Mutating a minibinder against ribonuclease VapC

The target is the bacterial ribonuclease VapC.

Target sequence: MKAVLVDSDILIEVFRARDRAILVRWGKLSQSDTMVLCSPVNVAELWGGVLSHEQSSLNDLFAAMTCIPIDAEVGRRAGAYLKQYSKSHNVKLGDALIAATASIHNVELWTRNRRHYPMKDVAFY

Starting binder, 66 residues: MENKEYYKKIAKEIKEELKEQFPENTGIGRFLYFLLEIVEELLEDGIDDVEYFDFLIDVAKEVFKK

Backbone model:
């Protein structure tokens, strides 16, 4: 079964509902048999910015997705990414965890900011 | 003529058509209801952003046409 891990910058644009290309691609992805995945990092990032009147809509957005938990294996892989790329590419902990999730679960990452993900074992959607 | 009534009618027609085709618990169903709820909320608040409403409706139509 095909799956796509969706980064926070994409989810923010879906939630804002202003970018035509992103909205259409999200709608067509949601029509397909492809699993739409997120990380606890994505959940934290969007909920940290949500306004009180937006909470119901944000719940609906995430209810359409499957959240992959972060375990120690993902943490170790993210640590390796930080050691390799933190200084050269300014990779932050959140980016490393998302990249490690995509790598370990062998799924494509949908993001607008590929420069945040220099990891050679991460494929993009 | 009031653009508010036109967009309310269109959003309602699309929503009724969707109810028969897509259960509420599907990803695409939730997404489309979300878009239509935005239109209805802005109209109830008296906000008449014709370009934005046309944009959201066009997105919904494109998703289902292709």
């Amino acid at each position: 079964m095909k799956a796509v891990l969706v980064d926070s910058d994409i989810l923010i644009e879906v939630f804002r509902a202003r970018d035509r290309a992103i909205l259409v691609r999200w709608g067509k992805l949601s029509q397909s048999d492809t699993m739409v995945l997120c990380s606890p990092v994505n959940v934290a990032e969007l909920w940290g910015g949500v306004l009180s009147h937006e909470q119901s809509s944000l719940n609906d957005l995430f209810a359409a997705m499957t959240c992959i938990p972060i375990d120690a294996e993902v943490g170790r892989r993210a640590g390796a990414y930080l050691k390799q790329y933190s200084k050269s590419h300014n990779v932050k902990l959140g980016d490393a965890l998302i990249a490690a999730t995509a790598s370990i679960h062998n799924v494509e990452l949908w993001t607008r900011n590929r420069r945040h993900y220099p990891m050679k074992d991460v494929a993009f959607y | 003529m009031e653009n508010k009534e036109y967009y309310k009618k269109i959003a309602k027609e699309i929503k009724e058509e969707l109810k028969e085709q897509f259960p509420e618990n599907t990803g695409i169903g939730r997404f489309l209801y979300f878009l239509l709820e935005i239109v209805e909320e802005l109209l109830e608040d008296g906000i008449d952003d014709v370009e934005y409403f046309d944009f959201l409706i066009d997105v919904a139509k494109e998703v289902f046409k292709k």

Every structure and binding effect described here comes from computation, and none has been measured.

Trial 1. F31N and D58K go into the starting binder, the first reference. F31, in helix 2, rests against target V14, L23, W26 and G27, while D58, in helix 3, only grazes target R20. The pair is flagged as probably binding more loosely than the reference and is dropped. The variant has no reliable placement. Putting a small polar residue against a hydrophobic patch is a plausible cause, but the mutations are not separated.

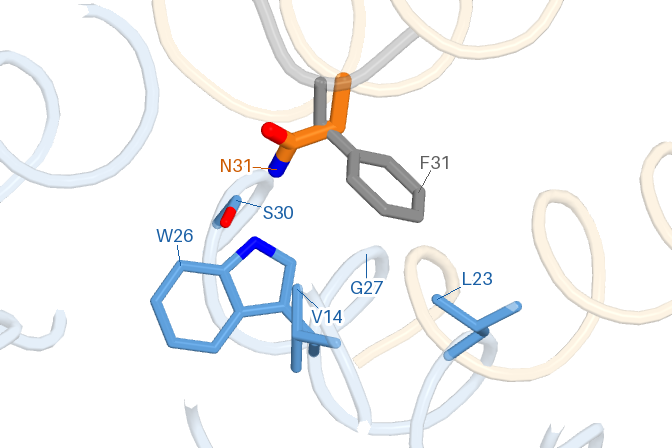
F31N, overlaid on the reference pose near target V14, L23, W26 and G27, with the old side chain gray, the new one orange and target residues blue. Dashes in these pictures mark polar contacts in a single prediction; the text goes by what most predictions agree on, which may be fewer bonds.

Trial 2. The binder is altered by K66Q, at its C-terminus, where the lysine has no lasting contact with the target. Its predicted grip is about the same, and the reference stays. Glutamine finds no partner either, so this charge seems to matter little.

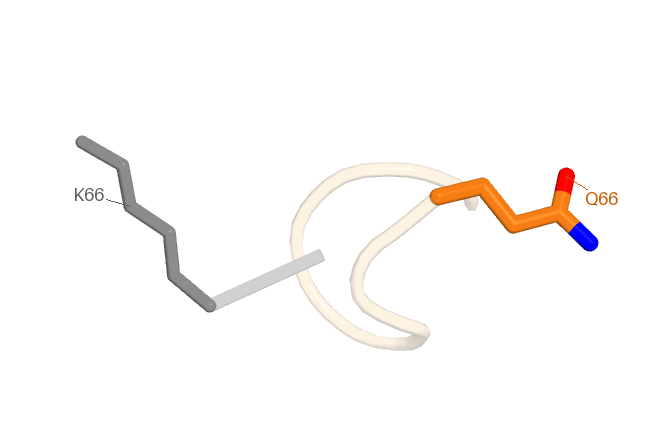
K66Q, with the old binder overlaid on the new pose and no target residue near enough to draw.

Trial 3. Y52D is combined with K66Q. Binder Y52, in helix 3, hydrogen-bonds to the backbone of target A17 and lies against target R18; K66 is free. One would expect this variant to bind more weakly than the reference, and it is set aside. Its pose is uncertain. Since K66Q alone is neutral, Y52D is the likely cause: aspartate could complement arginine's charge, but lacks tyrosine's reach and flat surface.

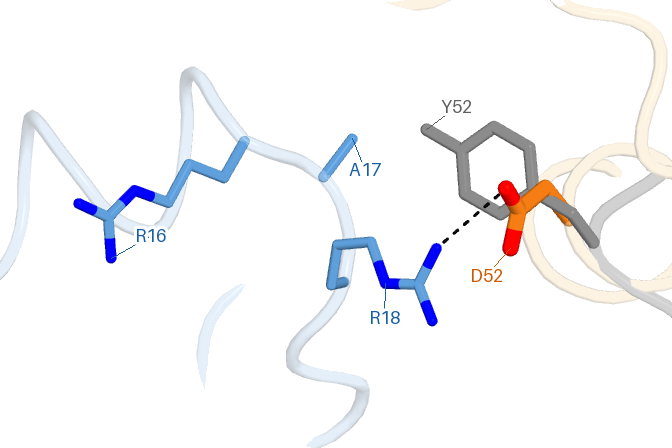
Y52D beside target R16, A17 and R18.

Trial 4. I28H and F55Q are made together. Binder I28, in helix 2, touches target G27, S30 and Q31, and F55, in helix 3, covers target R18, D19, R20 and L23. When both are introduced, the modelled complex is weaker, so neither is kept. No dependable pose emerges. Each replaces a hydrophobic contact residue with a more polar one, and either could be responsible.

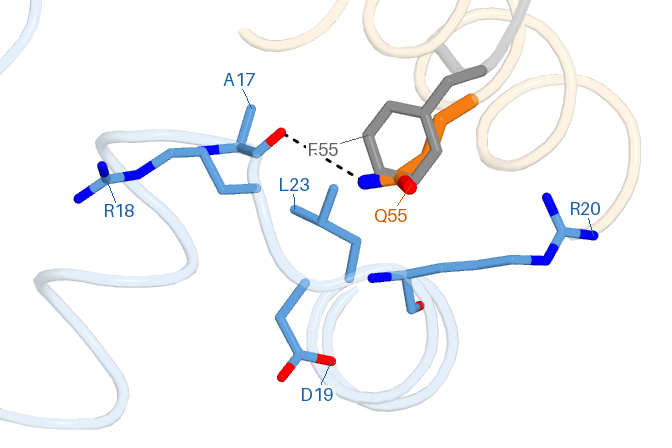
F55Q beside target R18, D19, R20 and L23.

Trial 5. E62L replaces a helix 3 glutamate that forms a salt bridge with target R20 and touches target V24. It is flagged as probably looser than the reference and discarded. The model cannot place the variant with confidence. Leucine might suit the valine, but it cannot pair with arginine, which suggests that the charge matters more here.

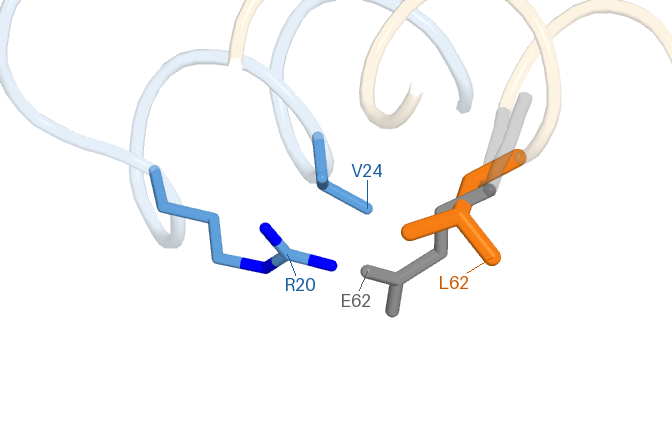
E62L beside target R20 and V24.

Trial 6. The binder is altered by V63D, at the end of helix 3, where valine sits against target G27. Its computed grip loosens, and valine stays. The binding geometry is unresolved. Glycine offers no side chain to pair with, so an aspartate here would probably shed water without compensation.

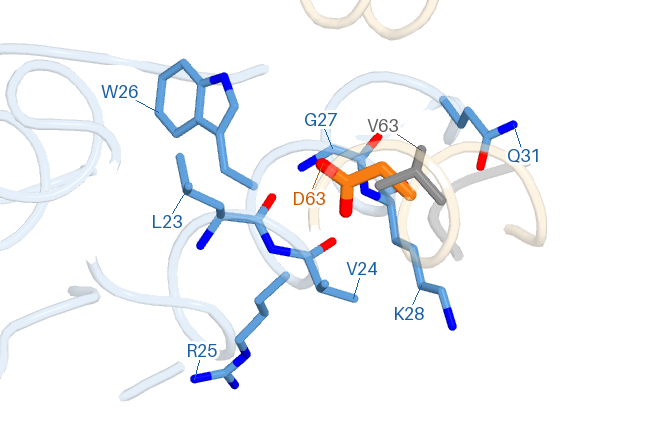
V63D, overlaid on the reference pose near target V24, G27, K28 and Q31.

Trial 7. F55Q is now made alone, removing the ring that lies over target R18, D19, R20 and L23. The expectation is weaker binding than the reference, and the mutation is dropped. Again there is no trustworthy pose. F55Q could thus account for trial 4, leaving the effect of I28H unknown. Target L23 and the arginine stems seem to need a nonpolar partner.

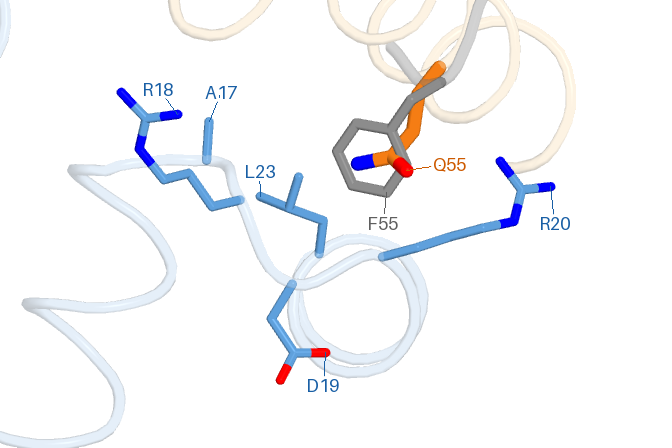
F55Q on its own, beside target R18, D19, R20 and L23.

Trial 8. R30E and F31Y change neighbors in helix 2. Binder R30 leans on target A63, and F31 on target V14, L23, W26 and G27. With both introduced, the predicted complex is weaker, and neither carries forward. The variant does not dock convincingly. Glutamate may be repelled by target D60, or tyrosine's hydroxyl may fit poorly in the hydrophobic patch; this trial cannot tell them apart.

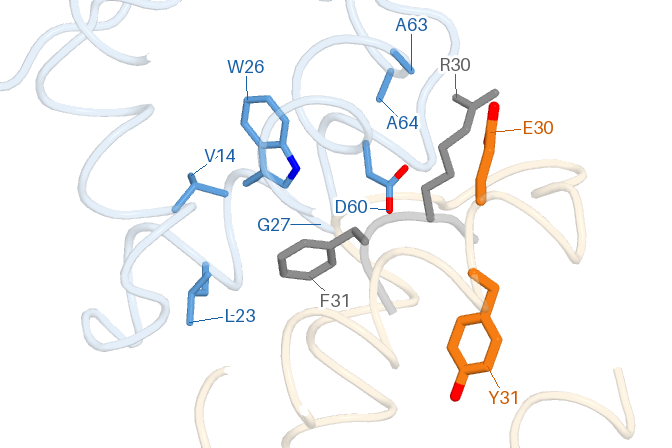
R30E and F31Y, overlaid on the reference pose near target L23, W26, D60 and A63.

Trial 9. E37Q neutralizes a helix 2 glutamate that lies close to target D60, another acid. It is flagged as probably tighter than the reference, and this variant becomes the new reference. Q37 makes no consistent contact, so the gain likely comes from relieving charge repulsion. Elsewhere, binder Y52 gains a hydrogen bond to the backbone of target R16, and F55 leaves target D19.

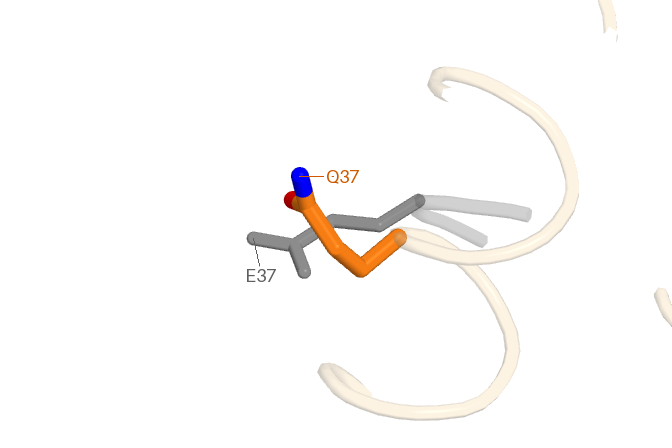
E37Q, with no target residue close enough to show.

Trial 10. The binder is altered by F31M and K66E. In the reference, F31 meets target L23, W26 and G27, and K66 brushes target K28. The predicted grip slackens, so both are dropped. M31 keeps L23 and W26 but loses G27, and E66 has no regular partner. Binder V63 picks up target V24 and Q31, while V59 loses target R20. Methionine may fill the site less well than a ring, though K66E could also contribute.

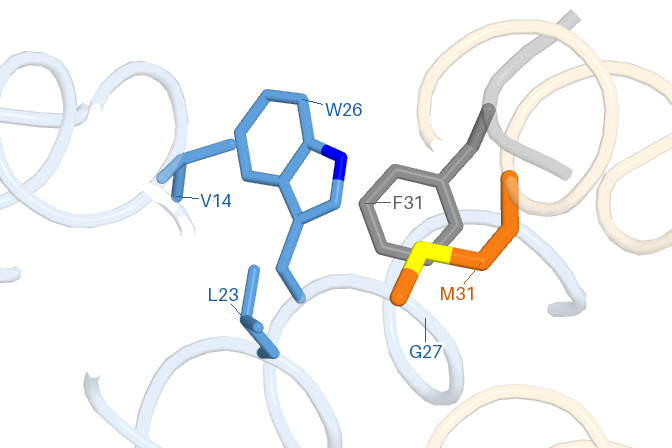
F31M beside target V14, L23, W26 and G27.

Trial 11. E41D shortens a helix 2 acid that just reaches target S57, and F64I replaces a tail residue that skims target Q31. One would expect this variant to bind more tightly than the reference, and both mutations carry forward. The new side chains touch the same partners just as lightly, and binder V59 loses target R20. These contacts do not explain the gain, and neither mutation can be credited alone.

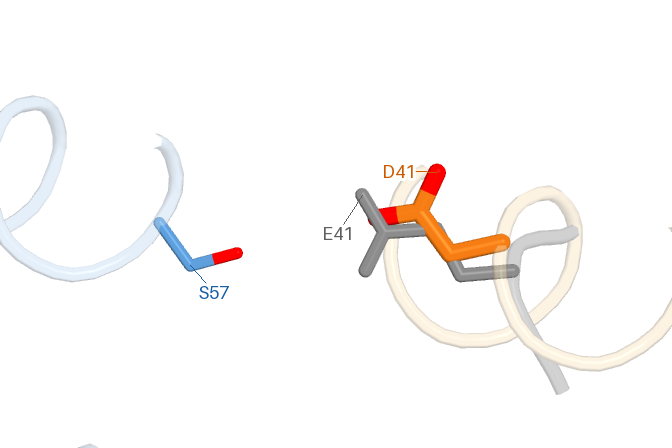
E41D beside target S57.

Trial 12. F55M changes the binder residue now lying against target R18, R20 and L23. When it is introduced, the modelled complex is tighter, and the reference takes it on. Methionine keeps these partners. In addition, binder L35 reaches target L23, V59 reaches target V24, and loop residue D49 forms a salt bridge with target R18. Methionine is nonpolar, unlike glutamine, and more flexible than phenylalanine, which may let its neighbors settle closer.

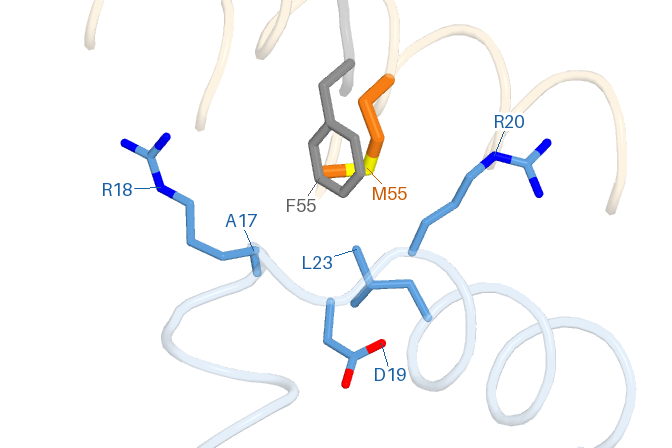
F55M beside target R18, R20 and L23.

Trial 13. V59I adds a carbon to a helix 3 residue that touches target L23 and V24. It is flagged as probably much looser than the reference and is not kept. I59 retains these contacts and adds target R20, but binder M55 loses target L23 and F34 loses target L61. The extra bulk may wedge a snug interface apart.

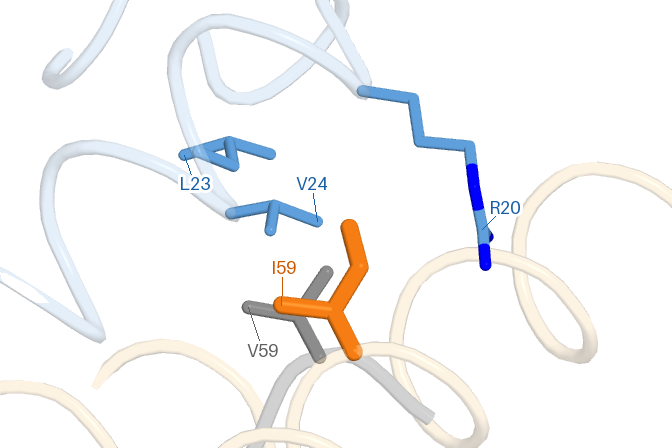
V59I beside target R20, L23 and V24.

Trial 14. The binder is altered by F34I, in helix 2, where the ring spans target F15, S57, D60 and L61. Its computed grip is loosened, and F34 stays. Isoleucine only grazes D60. Binder R30 trades target A63 and A64 for a salt bridge with D60, and the D49 bridge to target R18 disappears. Binder V59 and E62 gain contacts with target R20 and K28, respectively, but these apparently cannot replace the ring's reach.

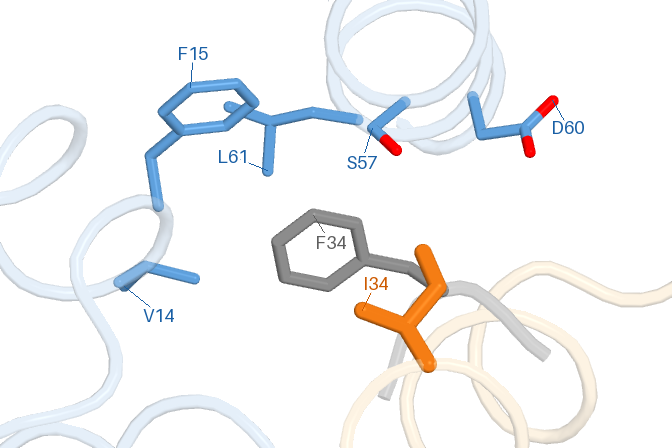
F34I beside target F15, S57, D60 and L61.

Trial 15. L35K puts a charge at a helix 2 position that touches target L23. One would expect this variant to bind far more weakly than the reference, and it is discarded. No reliable pose is found. Lysine probably buries an unpaired charge beside L23, and may also disturb the packing of the binder's own helices.

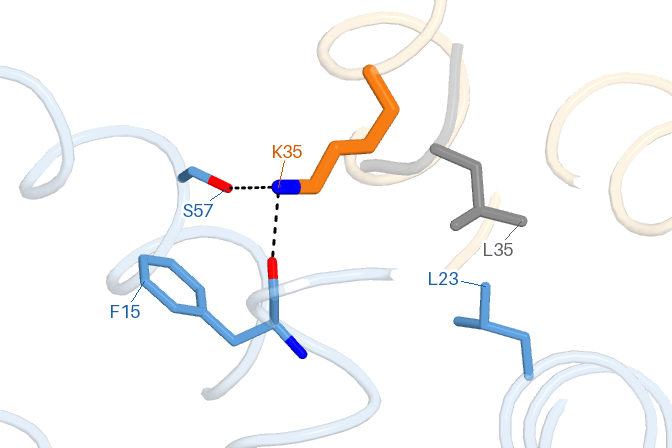
L35K beside target F15, L23 and S57.

Trial 16. V63F enlarges the binder residue that sits against target G27 and makes a backbone hydrogen bond with target Q31. With it, the predicted complex is tighter, and this variant becomes the reference. The ring spreads across target V24, G27, K28 and Q31. Binder Q37 now lies against target S56, S57 and D60, while E62 leaves target V24. Glycine seems to leave a hollow that a large nonpolar side chain can fill, consistent with the loss seen for aspartate.

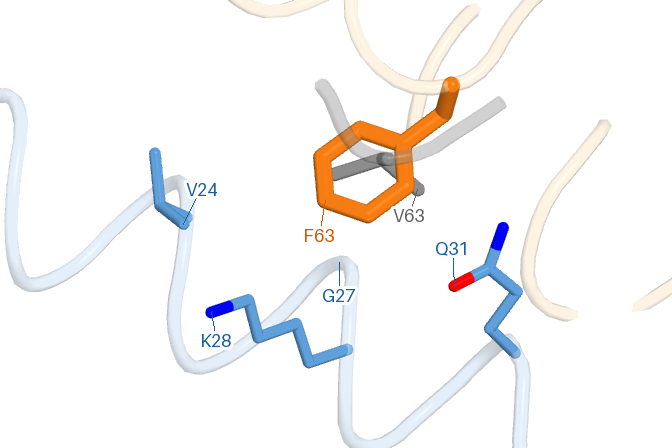
V63F beside target V24, G27, K28 and Q31.

Trial 17. F31S removes the binder ring that rests on target L23, W26 and G27. It is flagged as probably far looser than the reference and is dropped. Serine retains only W26. Binder F34 loses target D60 and Q37 loses target S56 and S57, although Y52 regains its hydrogen bond to target R16. This isolated change suggests that F31 anchors helix 2, in keeping with every other variant at this position.

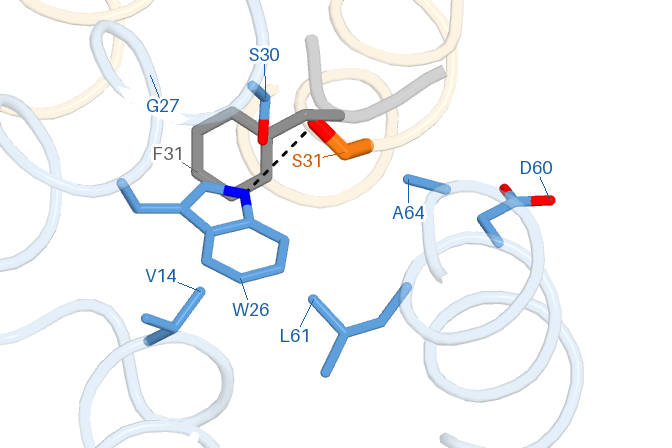
F31S beside target V14, W26, G27 and S30.

The best design is the variant from trial 16, carrying E37Q, E41D, F55M, V63F and F64I. It is predicted to bind far more tightly than the starting binder, and its interface is modelled with confidence.

Final sequence: MENKEYYKKIAKEIKEELKEQFPENTGIGRFLYFLLQIVEDLLEDGIDDVEYFDMLIDVAKEFIKK

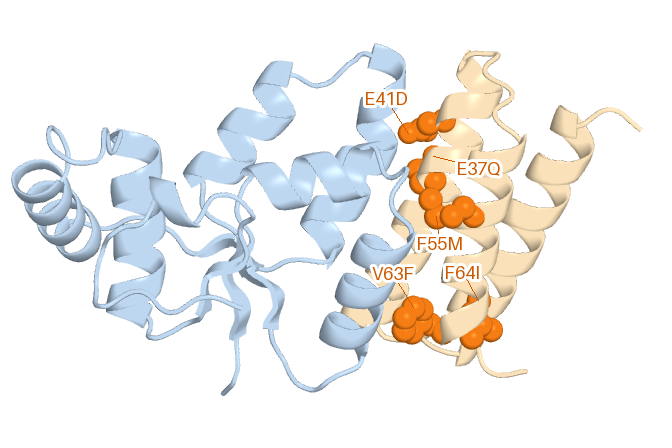
The final complex, with the target pale blue, the binder pale orange and side chains that differ from the start as orange spheres.

Against this target, the predictions favor a closely fitted hydrophobic center supplied by binder helices 2 and 3. Phenylalanine suits position 31, over target L23, W26 and G27; position 34, over target V14, F15 and L61; and position 63, beside target G27. Around target L23, they favor leucine at 35, flexible methionine at 55 and compact valine at 59.

At the rim, the predictions favor neutral glutamine at 37 near target D60, glutamate at 62 to pair with target R20, and tyrosine at 52 against target R18. In the final model, binder D49 also pairs with R18, D41 hydrogen-bonds to target S57 and D45 to target H53, though none is tested alone. Binder position 66 tolerates glutamine.

The changes to avoid, by these predictions, are polar or charged residues in the hydrophobic center, smaller side chains at 31 or 34, extra bulk at 59, an acid at 37, and loss of the acid that faces target R20.